Mutating an antibody Fv against a Pseudovibrio carrier domain

The site posed a problem of mixed chemistry: exposed aliphatic and aromatic side chains lay beside acidic residues and an arginine. A binder had to cover nonpolar surface while accommodating charges that are costly to remove from water. The target was a carrier domain-containing protein from Pseudovibrio, possibly a single domain of it.

Target sequence: MTYSQAIRSFICDELTTDVSADEIPEDYDLLASGVLDSLALVRLIAWLGETFSLPINEMDLAPEDFLSVKAIDDFILKHEQKAVA

Starting antibody Fv: VH: DVQLQESGPSLVKPSQTLSLTCSVTGDYISFDMWSWIRKFPGNRLEYMGYVLWDGFTSYNPSLKSRISITRDTSKNQYYLDLNSVTTEDTATYYCANETYGYWGQGTLVTVSA VL: DIVLTQSPATLSVTPGNSVSLSCRASQSVGSSLHWYQQKSHESPRLLIKFASNLVSGIPSRFSGSGSGTDFTLSINSVETEDFGMYFCQQIRSDPFTFGGGTKLEIK

The predicted pose of the binder on its target:
């Protein structure tokens, strides 16, 4: 199961008002387009950590991990499967 | 774990510059945001501003002409400068990464002649 | 600036009873609202992120709800260590702002 809808909703509801959730292609570059500025990235990463119980404060993260809805979904799937609950 | 510690003067005279240092130790945090927040007598909290991982800063408009927040990543330190202080700037000053709930212990600064 | 109005200003409760604290925003903040506890001479302690996400290590008797302009922090079966100040903070738009706080005290 992908988390793309939850990701789109968070971006559109909490980070920007410029785009609708239905209009973000999963491979659309969120950084280059300006949808994710520096503050938005900080807020997105914080939300991911709390929502999906990921130990992001112990990870060495790069902006490339969050370039698109697909990249974010891949990131969640990769790290939730390895997390010890 | 990450620990934050404020340091600097506890007494500053009116019209001087208040300068504080936040020293950060412990784990590295990617995409960090470091904030200065103050608590006035009477329990009112004011968000003063922040500096982000890429150097972007944002300041409370009420302080914009007087405030500067800077960082030295080689020392893992963050600095607050507040110019032209008055007695109204008497408060407990905190540095924080509130995204992850890390706060310094706070330092009381009194502005008095 | 977005004004956050917390009520009541003071809430007296007997340990074991449950309480709810209110935070109302002057305009919508979506879910971009955090809750803090601050005891005397201590730093603020983050309890709830994004209106309803309980921070790791915070007791499950704490919960948050609401979105838009009306938010609630609930404490089921208040314990003696829960007494202190509670603040809401919006992070929707600069400058970020705090509510005036609610003091939770023993009845």
């Amino acid at each position: 199961m992908t988390y793309s809808q939850a990701i789109r909703s968070f971006i559109c509801d909490e980070l920007t008002t410029d785009v609708s959730a239905d209009e973000i292609p999963e491979d659309y570059d969120l950084l280059a387009s300006g949808v994710l500025d520096s503050l938005a990235l900080v807020r997105l990463i914080a939300w991911l950590g709390e929502t999906f119980s990921l130990p992001i404060n112990e990870m060495d993260l790069a902006p490339e991990d969050f370039l698109s809805v697909k990249a974010i979904d891949d990131f969640i799937l990769k790290h939730e499967q390895k997390a010890v609950a | 774990d990450v620990q934050l510690q404020e340091s600097g003067p506890s007494l500053v005279k009116p019209s001087q510059t208040l300068s504080l240092t936040c020293s950060v130790t412990g784990d590295y945090i990617s995409f960090d945001m470091w904030s200065w927040i103050r608590k006035f007598p009477g329990n009112r909290l004011e968000y003063m501003g922040y500096v982000l991982w890429d150097g972007f800063t944002s300041y409370n408009p009420s302080l914009k002409s007087r405030i500067s927040i800077t960082r030295d990543t080689s020392k893992n330190q963050y600095y607050l400068d507040l110019n032209s202080v008055t007695t109204e700037d008497t408060a407990t000053y905190y540095c924080a990464n509130e995204t992850y709930g890390y706060w310094g212990q706070g330092t009381l600064v009194t502005v008095s002649a | 600036d977005i004004v956050l109005t917390q009520s009541p200003a003071t809430l007296s409760v007997t340990p074991g009873n449950s309480v709810s604290l209110s935070c109302r925003a002057s305009q919508s903040v979506g879910s971009s609202l955090h809750w803090y506890q601050q005891k005397s001479h201590e730093s603020p302690r983050l309890l709830i992120k994004f209106a309803s996400n309980l921070v790791s290590g915070i007791p499950s008797r704490f919960s948050g709800s609401g979105s838009g302009t009306d938010f609630t922090l609930s404490i089921n079966s208040v314990e003696t260590e829960d007494f202190g100040m509670y603040f809401c903070q919006q992070i929707r738009s600069d400058p970020f702002t705090f509510g005036g706080g609610t003091k939770l005290e023993i009845k």

All structures and binding effects described here were computed, and none was measured in a laboratory. Numbering is sequential along each chain and follows no antibody scheme. Binder residues are marked heavy or light, and all others belong to the target.

1. Heavy F31Y+L52A changed two nonpolar contacts. Heavy F31, in CDR-H1, had rested against target L41, I45, L61, A62 and P63, and heavy L52, in CDR-H2, against S38 and L39. Predicted affinity declined sharply from that of the starting design. The variant could not be placed reliably on the target. Either the added hydroxyl or the shortened side chain could have been responsible.

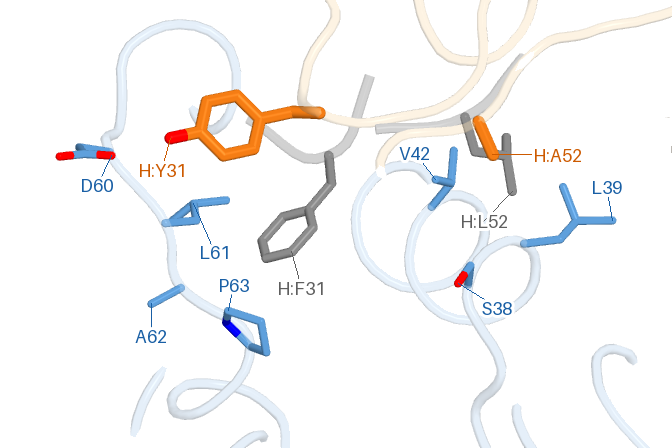
Heavy F31Y+L52A is overlaid on the earlier pose near target S38, L39, L61 and P63, with old side chains gray, new ones orange and target residues blue. The close-ups each come from a single predicted structure, whose polar contacts are dashed; the text goes by what most predictions agree on, which may be fewer bonds.

2. Light S56G removed a CDR-L2 side chain that had only grazed target E50. The variant was expected to bind about as avidly as the starting design and was not kept. Glycine remained in marginal contact with E50, suggesting that the serine hydroxyl had contributed little.

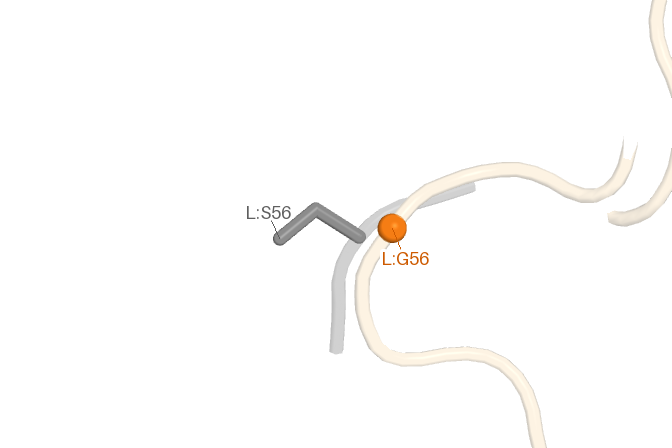
Light S56G is shown, with no target residue near enough to draw.

3. Heavy L52Q + light S56A put an amide in place of the leucine against target S38 and L39, and trimmed the serine near E50. The pair was predicted to be strongly detrimental to binding relative to the starting design. No dependable binding mode emerged. Because light S56 had already proved dispensable, the likelier cause was the polar glutamine, a poor partner for L39.

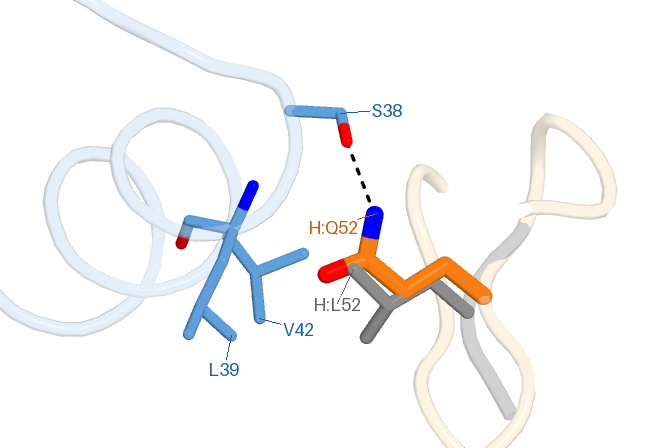
Heavy L52Q is shown with target S38, L39 and V42.

4. Heavy F31Y alone added a hydroxyl to the ring that touched target L41, I45, L61, A62 and P63. Modelled target engagement was comparable to that of the starting design, which remained the best design so far. Tyrosine kept the contacts with L41, I45 and L61 but gave up A62 and P63. This tolerance pointed to heavy L52A as the main liability in trial 1.

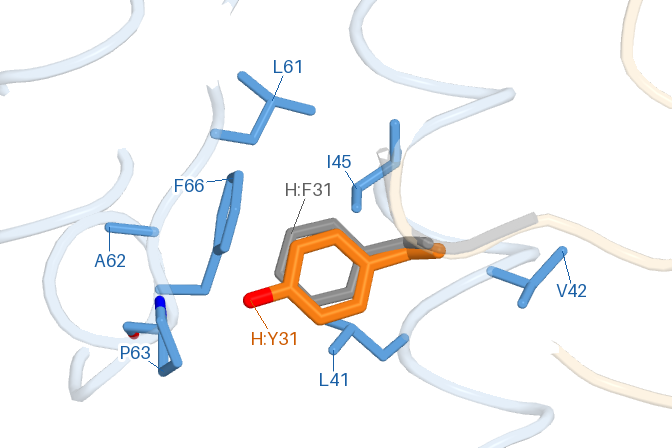
Heavy F31Y is shown among target L41, I45, L61, A62 and P63.

5. Heavy F31D+Y102E replaced two aromatics with acids: the phenylalanine on the target's L41, I45 and L61 patch, and a CDR-H3 tyrosine that had brushed N57. Computed affinity fell far below that of the best design so far. The complex was too uncertain for contacts to be assigned. A short carboxylate would cover little of that patch and be costly to bury, although the second mutation may also have contributed.

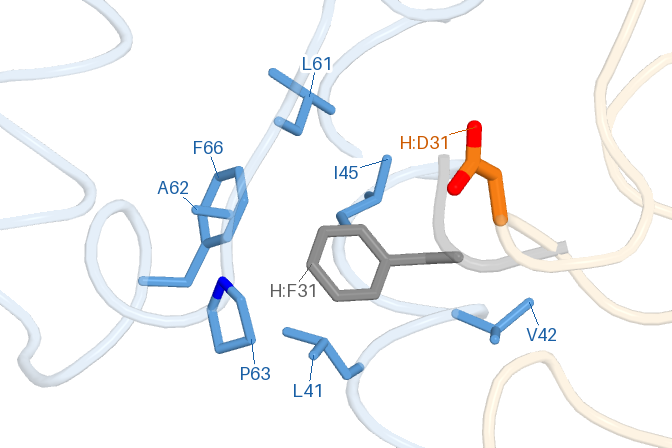
Heavy F31D is overlaid on the earlier pose beside target L41, I45, L61 and P63.

6. Heavy Y102F + light I91R altered the tyrosine at the edge of target N57 and a CDR-L3 isoleucine whose backbone hydrogen-bonded to R43. The binder was expected to hold the target about as tightly as the best design so far, and neither mutation was retained. Heavy F102 made no persistent contact, while light R91 kept the backbone bond. Light S32 lost its hydrogen bond to E14, and light R92 lay near the similarly charged R43. These apparently unfavorable changes did not explain the neutral result.

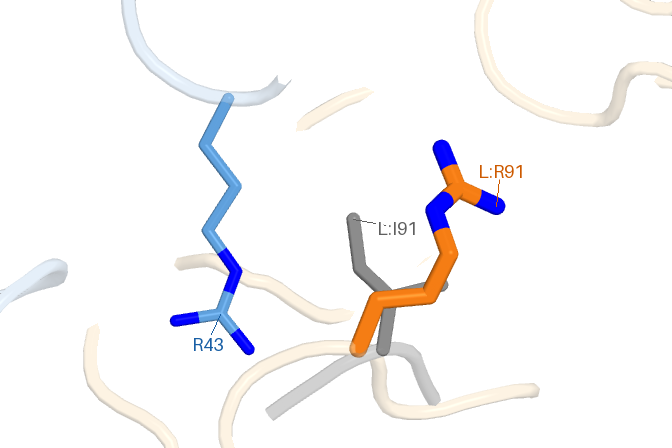
Light I91R is shown with target R43.

7. Light G30D introduced an acid at a CDR-L1 glycine that had lightly touched target E14. It was predicted to be neutral for binding relative to the best design so far and was set aside. The aspartate just reached D13, perhaps staying solvated enough to limit repulsion. Heavy Y100 replaced heavy T99 against A46, and the packing of heavy Y50 against L39 and light K49 against E50 was lost.

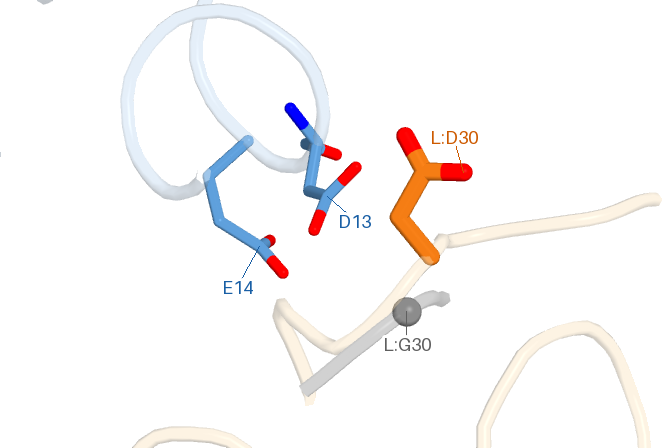
Light G30D is shown with target D13 and E14.

8. Light S31L enlarged a CDR-L1 residue whose backbone hydrogen-bonded to target E14. Modelled engagement matched that of the best design so far, and the mutation was not carried forward. Leucine preserved the bond and added packing against E14. The useful interaction here probably came from the main chain, which both residues supplied.

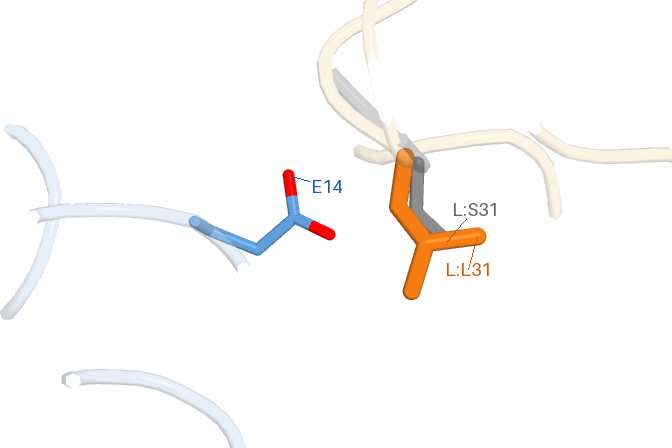
Light S31L is shown with target E14.

9. Heavy F31W placed a larger ring where phenylalanine had met target L41, I45, L61, A62 and P63. Predicted affinity declined from that of the best design so far. Tryptophan retained only I45 and L61, and neighboring heavy S30 lost both its hydrogen bond to the M59 backbone and its packing against L61. The extra bulk may have displaced the loop, a cost that a new contact between light F96 and R43 evidently did not offset.

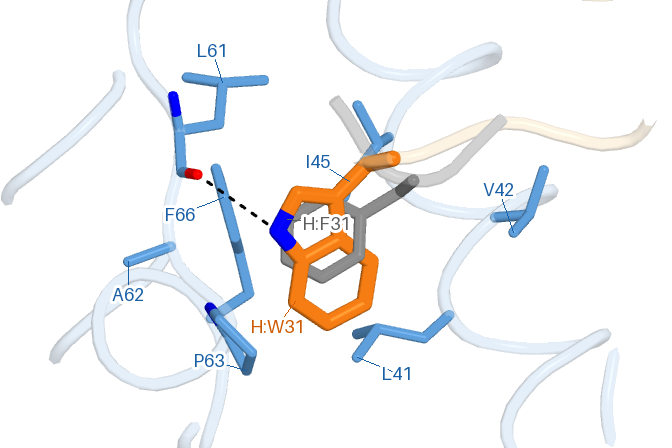
Heavy F31W is shown among target L41, I45, L61, P63 and F66.

10. Heavy F31Y+Y50Q changed the ring on the target's L41, I45 and L61 patch together with a CDR-H2 tyrosine that had lain against L39. The variant was expected to bind far less avidly than the best design so far. Its position on the target was unresolved. Since heavy F31Y alone had been neutral, heavy Y50Q was the probable cause. The L39 contact had vanished harmlessly in trial 7, so the ring of heavy Y50 may also have supported the binder's own loops.

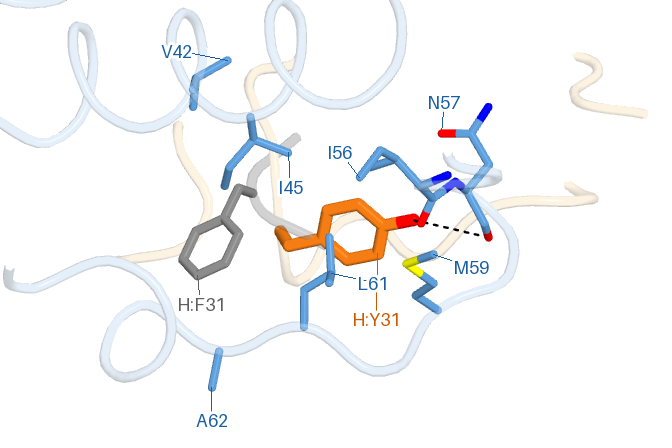
Heavy F31Y is shown with target V42, I45, I56, N57 and L61.

11. Heavy L52R exchanged the leucine against target S38 and L39 for a long, charged side chain. It was predicted to be highly detrimental relative to the best design so far. No reliable complex was obtained. This single mutation agreed with the alanine and glutamine trials in suggesting that the position needed nonpolar bulk next to L39.

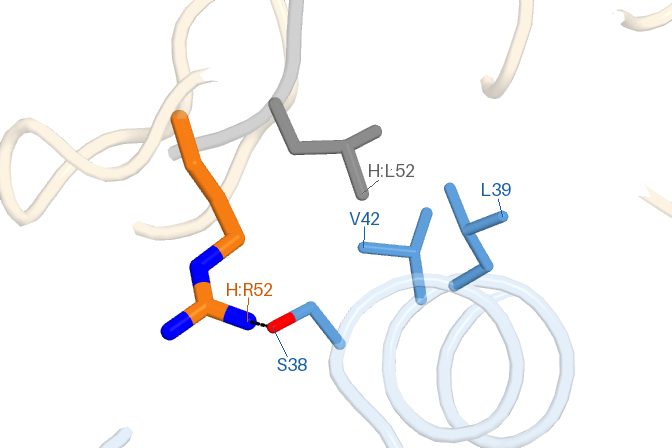
Heavy L52R is shown with target S38, L39 and V42.

12. Heavy F31H + light G30W replaced the phenylalanine on target L41, I45 and L61 and the glycine bordering E14. Computed engagement was greatly reduced relative to the best design so far. The model gave no trustworthy arrangement of the two partners. Histidine may have been too polar for the patch, or tryptophan too large for the glycine's place, and the trial did not separate these effects.

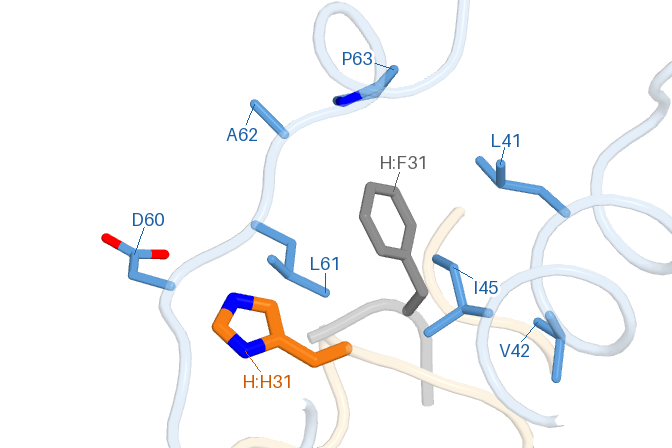
Heavy F31H is overlaid on the earlier pose beside target L41, I45, D60 and L61.

13. Heavy F31W + light R92M enlarged the ring on the same patch and removed a CDR-L3 arginine that had formed a salt bridge with target E14 and a hydrogen bond to the D13 backbone. Predicted affinity was lower than for the best design so far. Light M92 lay against E14 and bonded to R43 through its backbone, but the arginine's interactions were gone. Tryptophan this time kept the phenylalanine's contacts and hydrogen-bonded to the L61 backbone. Heavy S30 again lost its M59 bond and L61 packing, so disturbance of this neighbor was a plausible cost in both tryptophan variants.

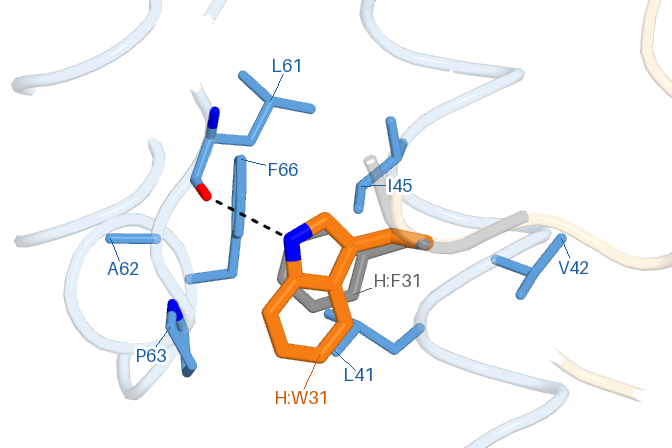
Heavy F31W is shown with target L41, I45, L61, A62 and P63.

14. Heavy F31D + light F50L removed the aromatic ring on target L41, I45 and L61 and another, in CDR-L2, that had contacted target F10 and W47. The binder was expected to attach much more weakly than the best design so far. No well-defined interface resulted. As in trial 5, charge on the nonpolar patch was a likely cause, leaving the effect of light F50L unknown.

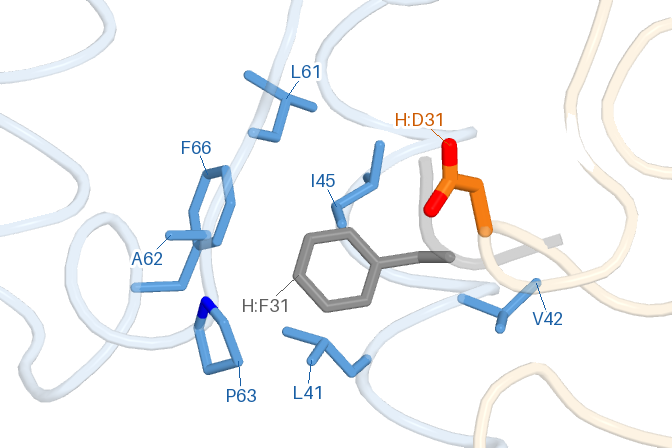
Heavy F31D is overlaid on the earlier pose near target L41, I45, L61 and F66.

15. Heavy W53Y reduced the size of a CDR-H2 aromatic that had rested on target S38. It was predicted to be beneficial for binding relative to the best design so far and was carried forward. Tyrosine kept the S38 contact and also reached V42. The smaller ring probably fitted more closely against this helix.

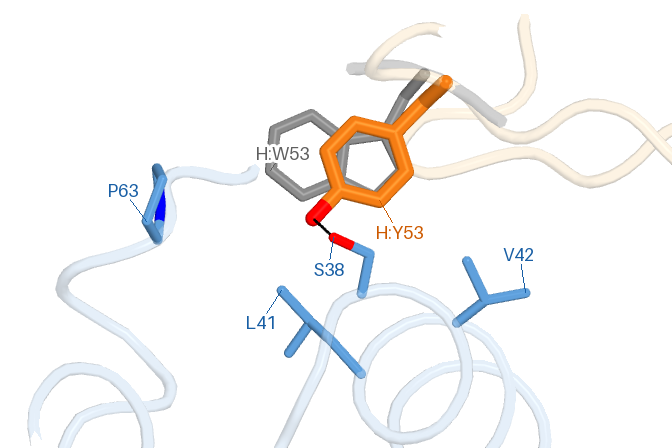
Heavy W53Y is shown with target S38, L41, V42 and P63.

16. Heavy S30R + light I91D was made on the design carrying heavy W53Y, in which the serine touched target L61 and the isoleucine's backbone bonded to R43. Predicted affinity improved over that design, and both mutations were kept. Heavy R30 hydrogen-bonded to the L61 backbone and lay against P63, while light D91 formed a salt bridge with R43. Heavy I29 gained contact with N57, and light F50 with A46 and E50, although backbone hydrogen bonds between light S32 and E14 and between light R92 and D13 were lost. Charge pairing and the arginine's longer reach were both plausible contributors, but neither was tested alone.

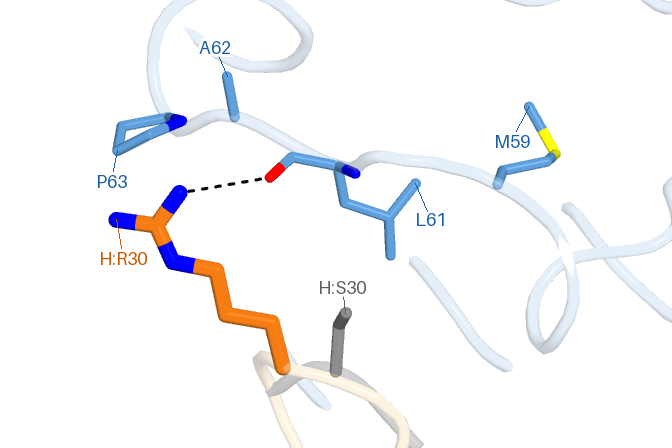
Heavy S30R is shown with target M59, L61, A62 and P63.

17. Heavy F56S+T99L changed a CDR-H2 phenylalanine with no lasting target contact and a CDR-H3 threonine that had touched A46. Modelled engagement improved relative to the design from trial 16, and the pair was retained. Heavy S56 skimmed S38, and heavy L99 sat against A46. Light S32 regained its backbone bond to E14, while light F50 lost its contacts with A46 and E50. Leucine may have suited the alanine's methyl group better, or removing an unused ring may have helped, but the contacts did not settle which.

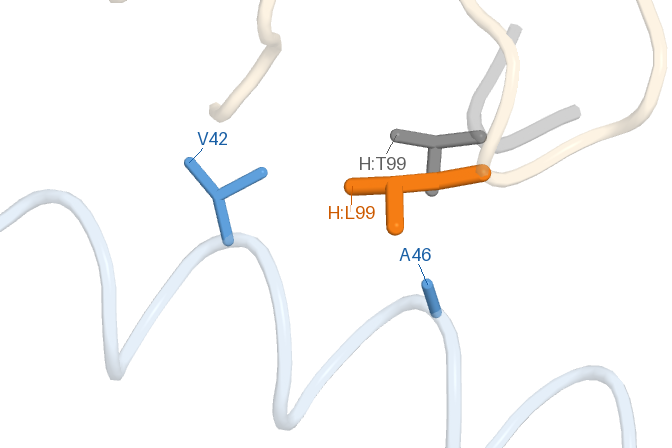
Heavy T99L is shown with target V42 and A46.

The best design overall came from trial 17 and carried heavy S30R+W53Y+F56S+T99L with light I91D. It was predicted to bind far better than the starting design, and its interface was modelled with confidence.

Final sequence: VH: DVQLQESGPSLVKPSQTLSLTCSVTGDYIRFDMWSWIRKFPGNRLEYMGYVLYDGSTSYNPSLKSRISITRDTSKNQYYLDLNSVTTEDTATYYCANELYGYWGQGTLVTVSA VL: DIVLTQSPATLSVTPGNSVSLSCRASQSVGSSLHWYQQKSHESPRLLIKFASNLVSGIPSRFSGSGSGTDFTLSINSVETEDFGMYFCQQDRSDPFTFGGGTKLEIK

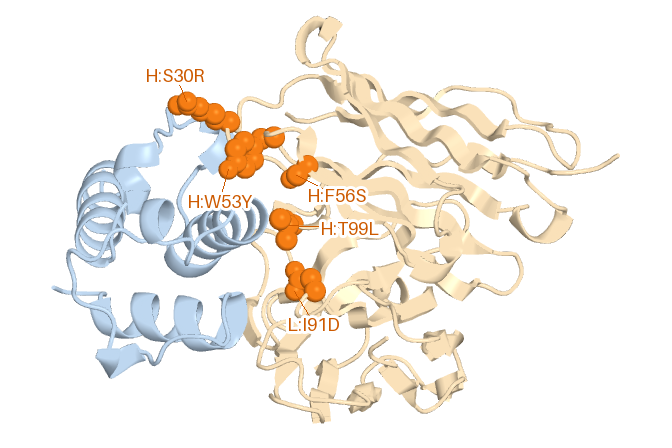
The whole final complex is shown with the target pale blue, the binder pale orange and side chains that differ from the start as orange spheres.

The predictions favored a nonpolar core with closely matched side-chain sizes. Heavy position 31 called for phenylalanine or tyrosine against target L41, I45 and L61. The helix bearing S38, L39 and V42 was best served by leucine at heavy 52 and tyrosines at heavy 50 and 53. In the final model, heavy L99 and Y100 also covered A46, light F96 met L39, and light F50 met F10 and W47, although their individual contributions were not isolated.

Around this core, the favored design supplied polar partners: an acid at light 91 for R43, hydrogen bonds from light S31 and S32 to E14, heavy D54 for S38, heavy R30 for the L61 backbone, and the CDR-H1 main chain for N57. The predictions argued against tryptophan at heavy 31 and arginine at heavy 52. Less directly, the paired mutations argued against aspartate or histidine at heavy 31, small or polar residues at heavy 52, and glutamine at heavy 50.